# Minibinder swaps against an Acuticoccus TfoX/Sxy family protein

The target was a TfoX/Sxy family protein from Acuticoccus, or possibly one domain of it.

Target sequence: MDEADLQDLFAPFGPVTVNRMFGGKGVWADGVMIALVAYGELYMKTDAANAPMFEGEAPFSFRRGEKTITTNLVKLPAACFDDADMLVRYAASSLEAARRSAAKKPPRRARRGVRKER

Starting binder: HQVNIDELVQKAMEELARDAKQNPGQDILAYAMHIFLRLSDEFQQAMARSGKSAEERERYRRSFEKHQPRMQRAAERLEKEQKKKQ

All structures and binding outcomes here were computed, and none was measured in an assay.

## p.Leu29Pro + p.Met71Phe

Binder Leu29 grazed target Phe22 and Tyr39, while binder Met71 rested on Phe22. The pair was predicted to be tolerated, ranking about level with the starting design, which remained the reference. Pro29 packed against target Phe22 and Phe71 found no steady partner, so a gain and a loss may have cancelled.

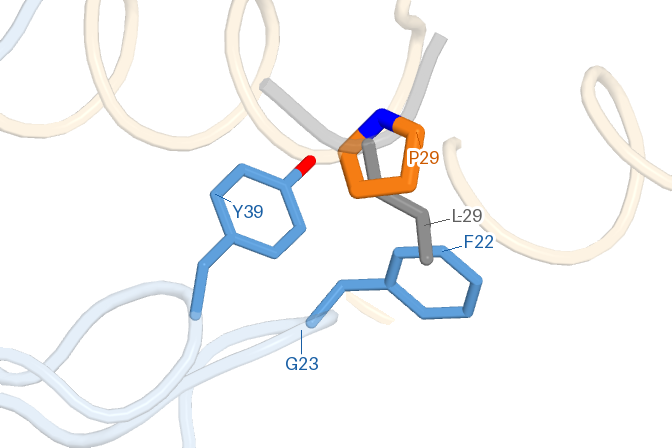
The p.Leu29Pro swap beside target Phe22, Gly23 and Tyr39, with the old side chain gray, the new one orange and target residues blue. Each close-up shows one of several predicted models, with close polar atoms joined by dashes; the discussion ignores those that don't recur across predictions.

## p.Phe36Leu + p.Arg49Lys

Binder Phe36 lay against target Met21 and Phe22, and binder Arg49 against target Pro106. This mutant ranked worse and was dropped. It could not be placed reliably on the target, leaving no contacts to explain the result.

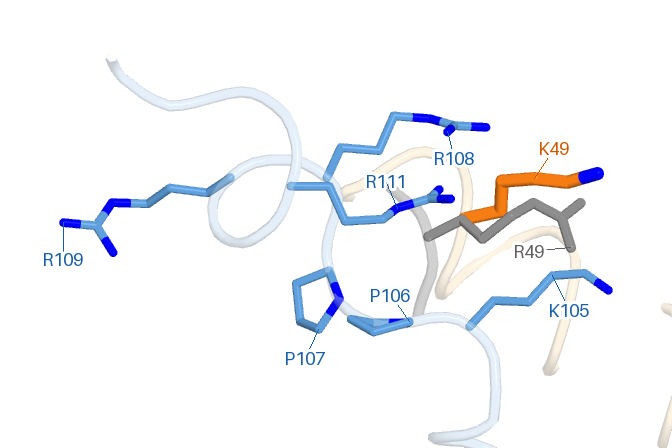
The p.Arg49Lys swap near target Lys105, Pro106 and Pro107.

## p.Glu65Leu

Glu65, in the binder's third helix, touched target Asn19. With leucine there, the design was expected to be a far stronger binder, and it became the reference. Leu65 kept that contact and added target Trp28. Binder Ser40 and Gln44 also reached Trp28, and Gln44 hydrogen-bonded to the backbone of target Met33. A nonpolar side chain probably suited the indole ring better than a carboxylate, which is costly to strip of water.

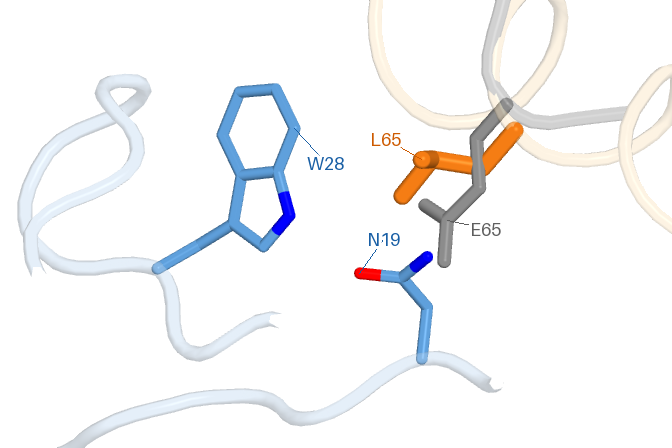
The p.Glu65Leu swap with target Asn19 and Trp28.

## p.Ala48Ser + p.Phe64Leu

Binder Ala48 sat on target Ala102, and binder Phe64 on target Trp28. The swaps were expected to hurt and were not kept. Ser48 only brushed Ala102, Leu64 had no steady contact, and binder Leu37 left target Met21 and Leu73. Thinner nonpolar packing was a plausible cause.

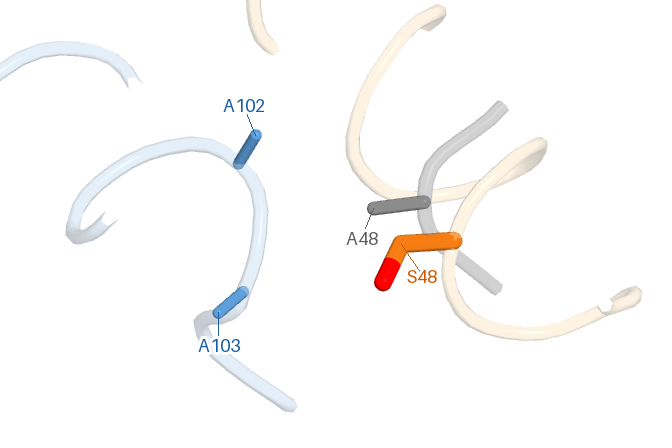
The p.Ala48Ser swap with target Ala102 and Ala103.

## p.Asp19Glu + p.Met33Leu

Binder Asp19 formed a salt bridge with target Arg64, and binder Met33 touched target Met21, Phe22 and Ala38. The combination was predicted to be advantageous and became the reference. Glu19 preserved the bridge, while Leu33 traded target Ala38 for Leu36 and Phe60. Branched leucine may have fitted this greasy patch better, although neither swap was tested alone.

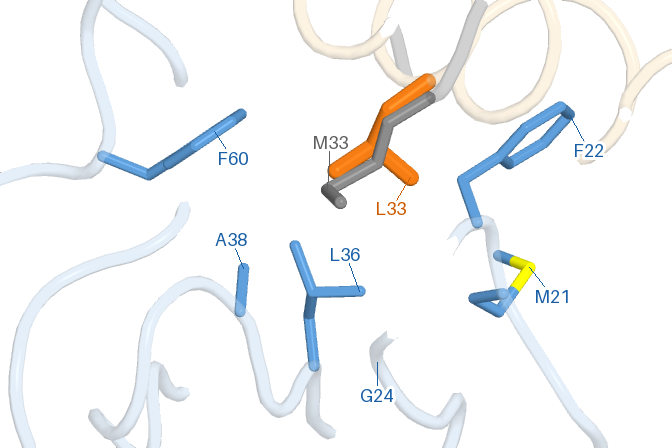
The p.Met33Leu swap among target Met21, Phe22, Leu36, Ala38 and Phe60.

## p.Arg49Glu + p.Gln72Asp

Binder Arg49 skimmed target Lys105 and Pro106. Binder Gln72 lay on target Phe22 and hydrogen-bonded to its backbone. The mutant ranked far worse and was discarded. Glu49 had no steady contact, while Asp72 kept Phe22 and gained a salt bridge to target Arg20. However, the binder shifted, and its Gln44 lost target Trp28 and Met33, which may have outweighed the new bridge.

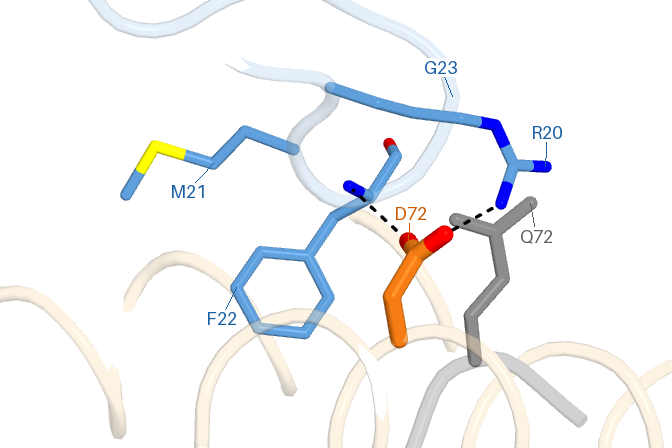
The p.Gln72Asp swap with target Arg20, Met21 and Phe22.

## p.Ile5Leu + p.Arg49Glu

Binder Ile5 had no steady target contact, and binder Arg49 lay at the edge of target Lys105 and Pro106. These swaps were expected to reduce affinity sharply, so the reference stood. Contacts at both positions were essentially unchanged, leaving it unclear why binder Gln44 lost target Trp28 and Met33.

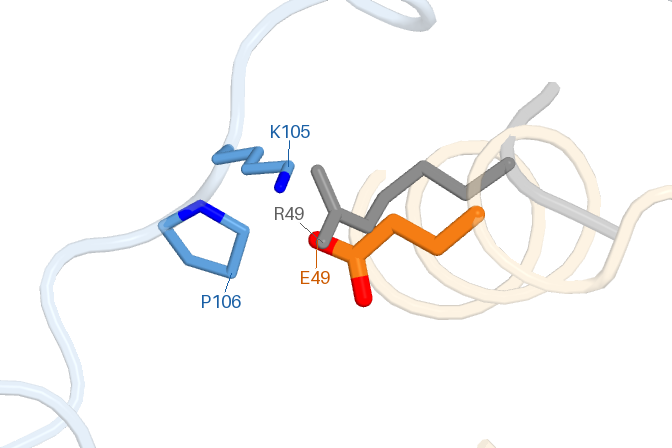
The p.Arg49Glu swap with target Lys105 and Pro106.

## p.Arg61His + p.Glu79Asp

Binder Arg61 hydrogen-bonded to target Thr17 and lay across Trp28 and Gly31, whereas binder Glu79 had no steady partner. The result was expected to be a much weaker binder and was set aside. His61 retained only target Trp28, probably lacking the reach for Thr17. Asp79 made no steady contact.

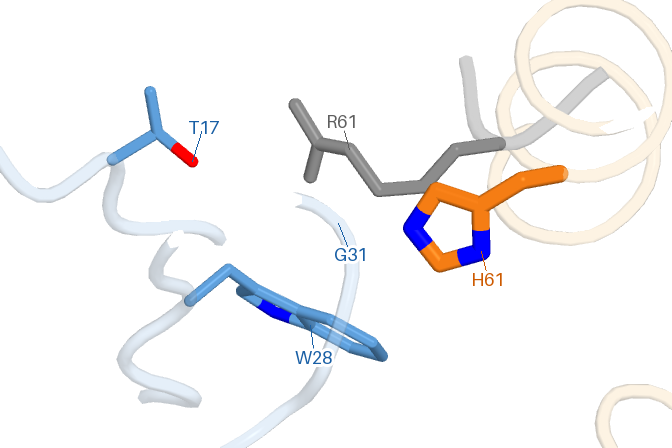
The p.Arg61His swap with target Thr17, Trp28 and Gly31.

## p.His34Tyr + p.Glu42Arg

Binder His34 leaned on target Phe62, and binder Glu42 had no lasting target contact. The mutant ranked better and took over as the reference. Tyr34 touched both Phe62 and Ile69 on the target, suggesting that the larger ring covered more nonpolar surface. Arg42 made no steady contact, but a contribution from the charge reversal could not be excluded.

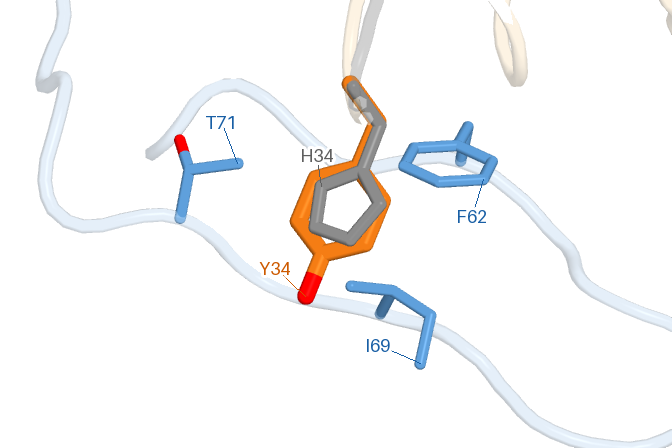
The p.His34Tyr swap with target Phe62, Ile69 and Thr71.

## p.Ser40Met + p.Arg49Glu

Binder Ser40 just reached target Trp28, and binder Arg49 now packed against target Lys105. The pair was predicted to be very damaging and was dropped. Met40 contacted target Trp28 and Met33, but binder Gln44 lost Trp28 and Val32, perhaps through crowding. Glu49 merely grazed Lys105. Every mutant carrying it had fared badly, despite the seemingly favorable charge, though always alongside another swap.

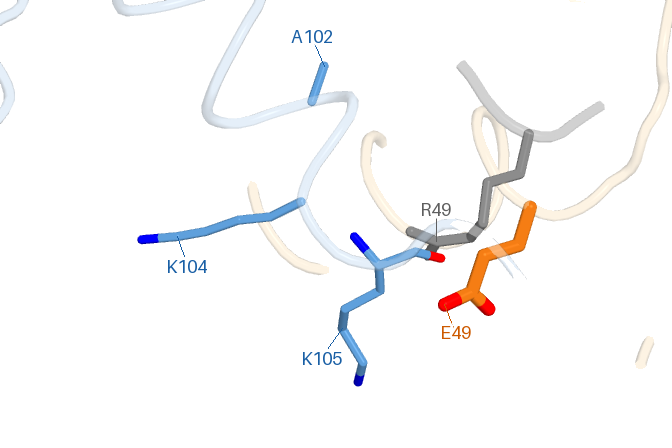
The p.Arg49Glu swap with target Ala102, Lys104 and Lys105.

## p.Gln26Leu + p.Gln72Asp

Both binder glutamines hydrogen-bonded to target backbone, Gln26 at Arg63 and Gln72 at Phe22. Replacing them was expected to hurt greatly, and the reference stayed. Leu26, lacking a polar side chain, lost its bond and settled against target Arg64. Asp72 kept its bond, but binder Leu37 left target Met21. Either swap could have been responsible.

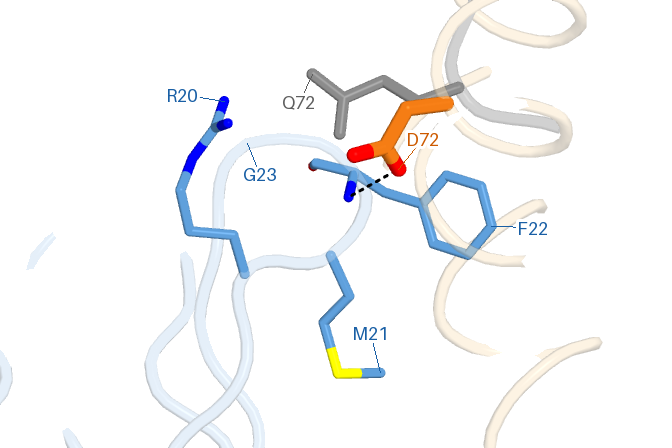
The p.Gln72Asp swap beside target Arg20, Met21 and Phe22.

## p.Ala30Pro + p.Arg61His

Binder Ala30 touched target Phe62, while binder Arg61 spanned target Thr17, Trp28 and Gly31. This mutant ranked far below the reference and was not kept. Pro30 added target Tyr39, and His61 held Trp28 and Gly31. The Thr17 hydrogen bond was again missing, making it a likely contributor.

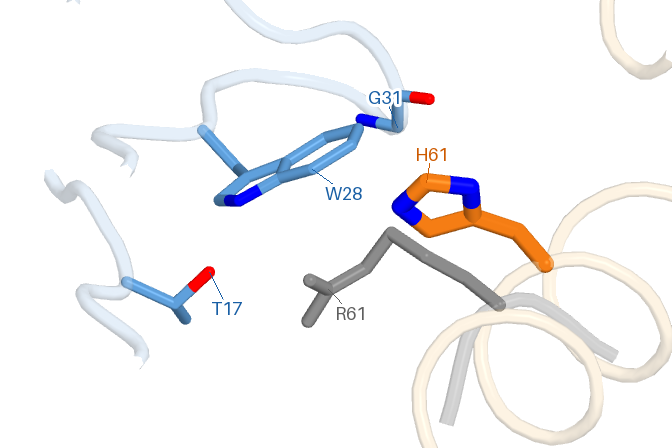
The p.Arg61His swap beside target Thr17, Trp28 and Gly31.

## p.Arg61His

Here the only swap was at binder Arg61, the partner of target Thr17, Trp28 and Gly31. It was expected to reduce affinity greatly and was discarded. His61 touched only Trp28. This swap alone thus sufficed for a large predicted loss, probably because a short imidazole could not match arginine's reach and hydrogen bonding.

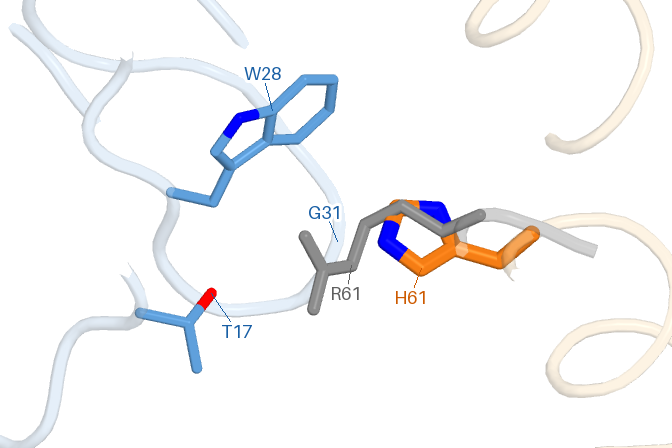
The lone p.Arg61His swap with target Thr17, Trp28 and Gly31.

## p.Asp27Glu + p.Arg61Phe

Binder Asp27 brushed target Tyr39, and binder Arg61 bonded to target Thr17 while covering Trp28 and Gly31. The swaps were predicted to be highly damaging, leaving the reference in place. Glu27 grazed target Phe62 and Arg63, and Phe61 kept only Trp28. As with histidine, ring contact apparently could not replace the hydrogen bond.

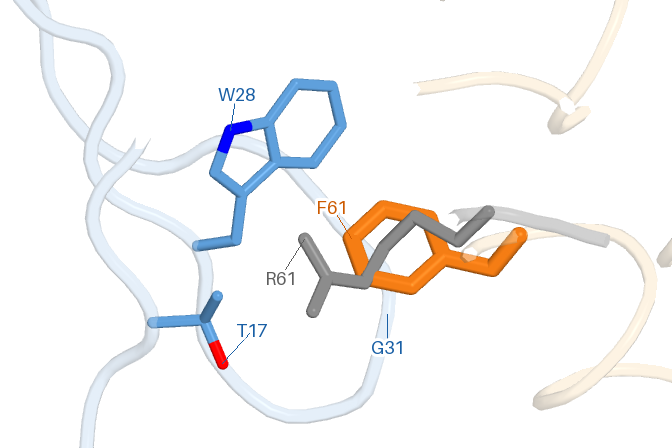
The p.Arg61Phe swap with target Thr17, Trp28 and Gly31.

## p.Glu19Ala + p.Arg61His

Binder Glu19 was salt-bridged to target Arg64, and binder Arg61 was hydrogen-bonded to target Thr17. Expected to be a far weaker binder, this mutant was dropped. Both links disappeared. Since His61 alone had been so costly, the value of the salt bridge remained uncertain.

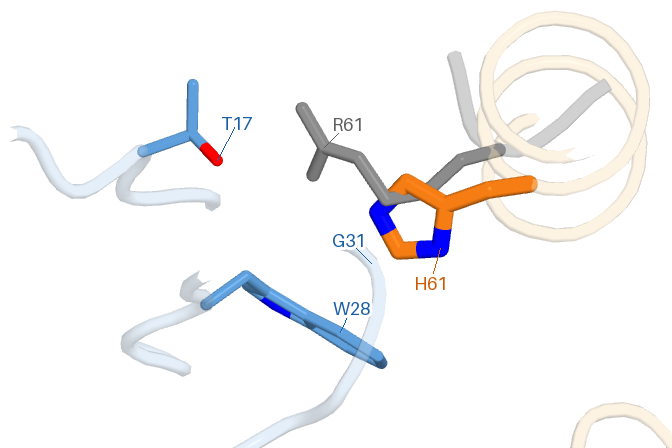
The p.Arg61His swap near target Thr17, Trp28 and Gly31.

## p.Glu19His + p.Leu37Pro

Binder Glu19 paired with target Arg64, while binder Leu37 nestled among target Met21, Met33 and Leu73. The mutant ranked much worse and went no further. His19 touched Arg64 without a salt bridge, and Pro37 kept only target Met33. Proline may also have distorted the binder's second helix, since it cannot donate a backbone hydrogen bond.

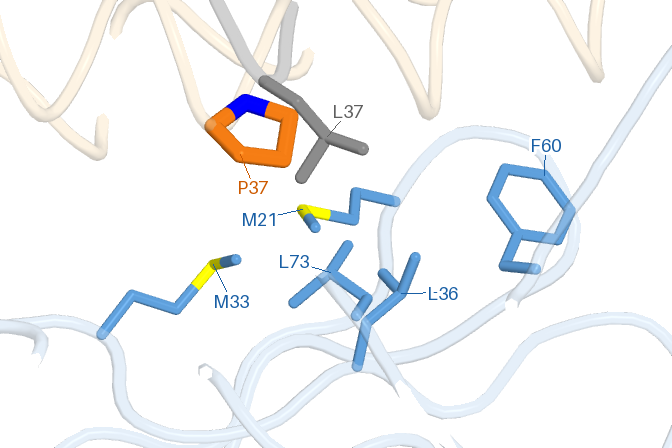
The p.Leu37Pro swap with target Met21, Met33 and Leu73.

## p.Tyr34Phe + p.Gln72Ser

Binder Tyr34 covered target Phe62 and Ile69, and binder Gln72 held target Phe22 by packing and a backbone hydrogen bond. A steep fall in affinity was expected, so neither swap was kept. Phe34 and Ser72 preserved those contacts, but binder Leu33 and Leu37 both lost target Met21. The contacts did not reveal which swap mattered.

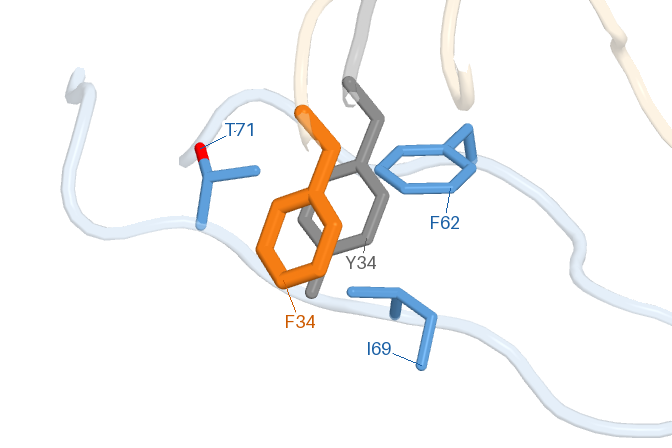
The p.Tyr34Phe swap with target Phe62, Ile69 and Thr71.

## p.Gln72Asp

Binder Gln72, with its packing and hydrogen bond at target Phe22, was changed by itself. The swap was predicted to be severely damaging and was discarded. Asp72 kept both interactions, yet binder Leu33, Leu37 and Gln44 lost target Leu36, Met21 and Trp28, respectively. Like serine, aspartate is shorter than glutamine, so holding the bond may have pulled the binder out of position.

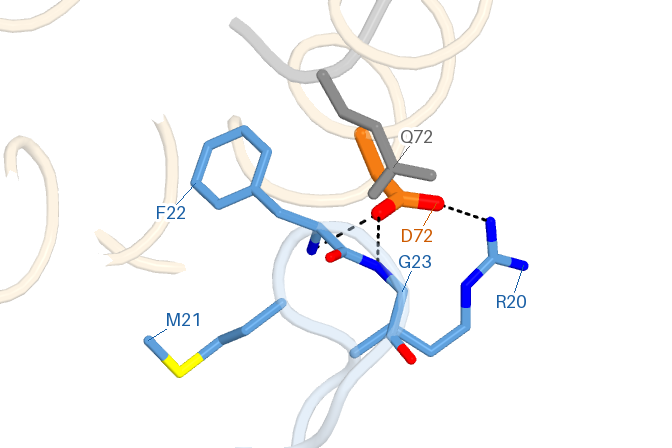
The lone p.Gln72Asp swap with target Arg20, Met21 and Phe22.

## The best design

The overall best carried p.Asp19Glu + p.Met33Leu + p.His34Tyr + p.Glu42Arg + p.Glu65Leu. It ranked far better than the start, and its interface was predicted with confidence.

Final sequence: HQVNIDELVQKAMEELAREAKQNPGQDILAYALYIFLRLSDRFQQAMARSGKSAEERERYRRSFLKHQPRMQRAAERLEKEQKKKQ

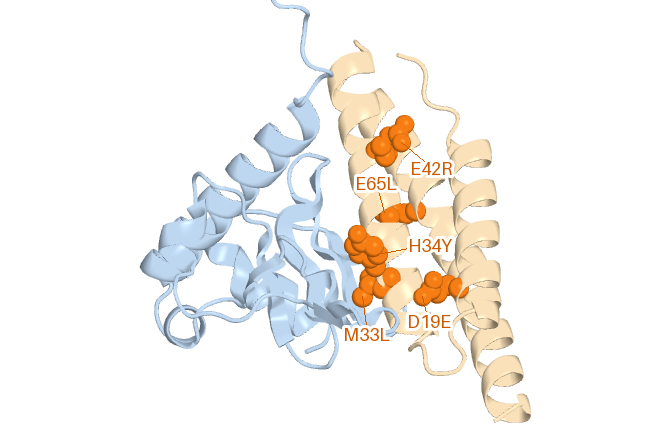
The final complex, with the target pale blue, the binder pale orange and side chains differing from the start as orange spheres.

## What this target wanted from a binder

The predictions favored a nonpolar core with long polar side chains around it. Binder Leu33, Phe36 and Leu37 covered the patch around target Met21 and Phe22, while the rings of binder Tyr31 and Tyr34 lay on target Phe62. The clearest single gain came from leucine in place of glutamate at binder position 65, beside target Trp28.

Among the polar positions, single swaps supported keeping binder Arg61 for target Thr17 and binder Gln72 for target Phe22. The favored design also linked binder Glu19 and Asp41 to target Arg64 and Lys45, and binder Gln44 to the backbone of target Met33, though their individual worth was not isolated.

The predictions argued against rings at binder position 61 and shorter side chains at 72. Glutamate at 49 and proline at 37 also looked unfavorable, but only appeared in double mutants. New contacts offered little predicted benefit when existing packing on target Met21 or Trp28 was lost.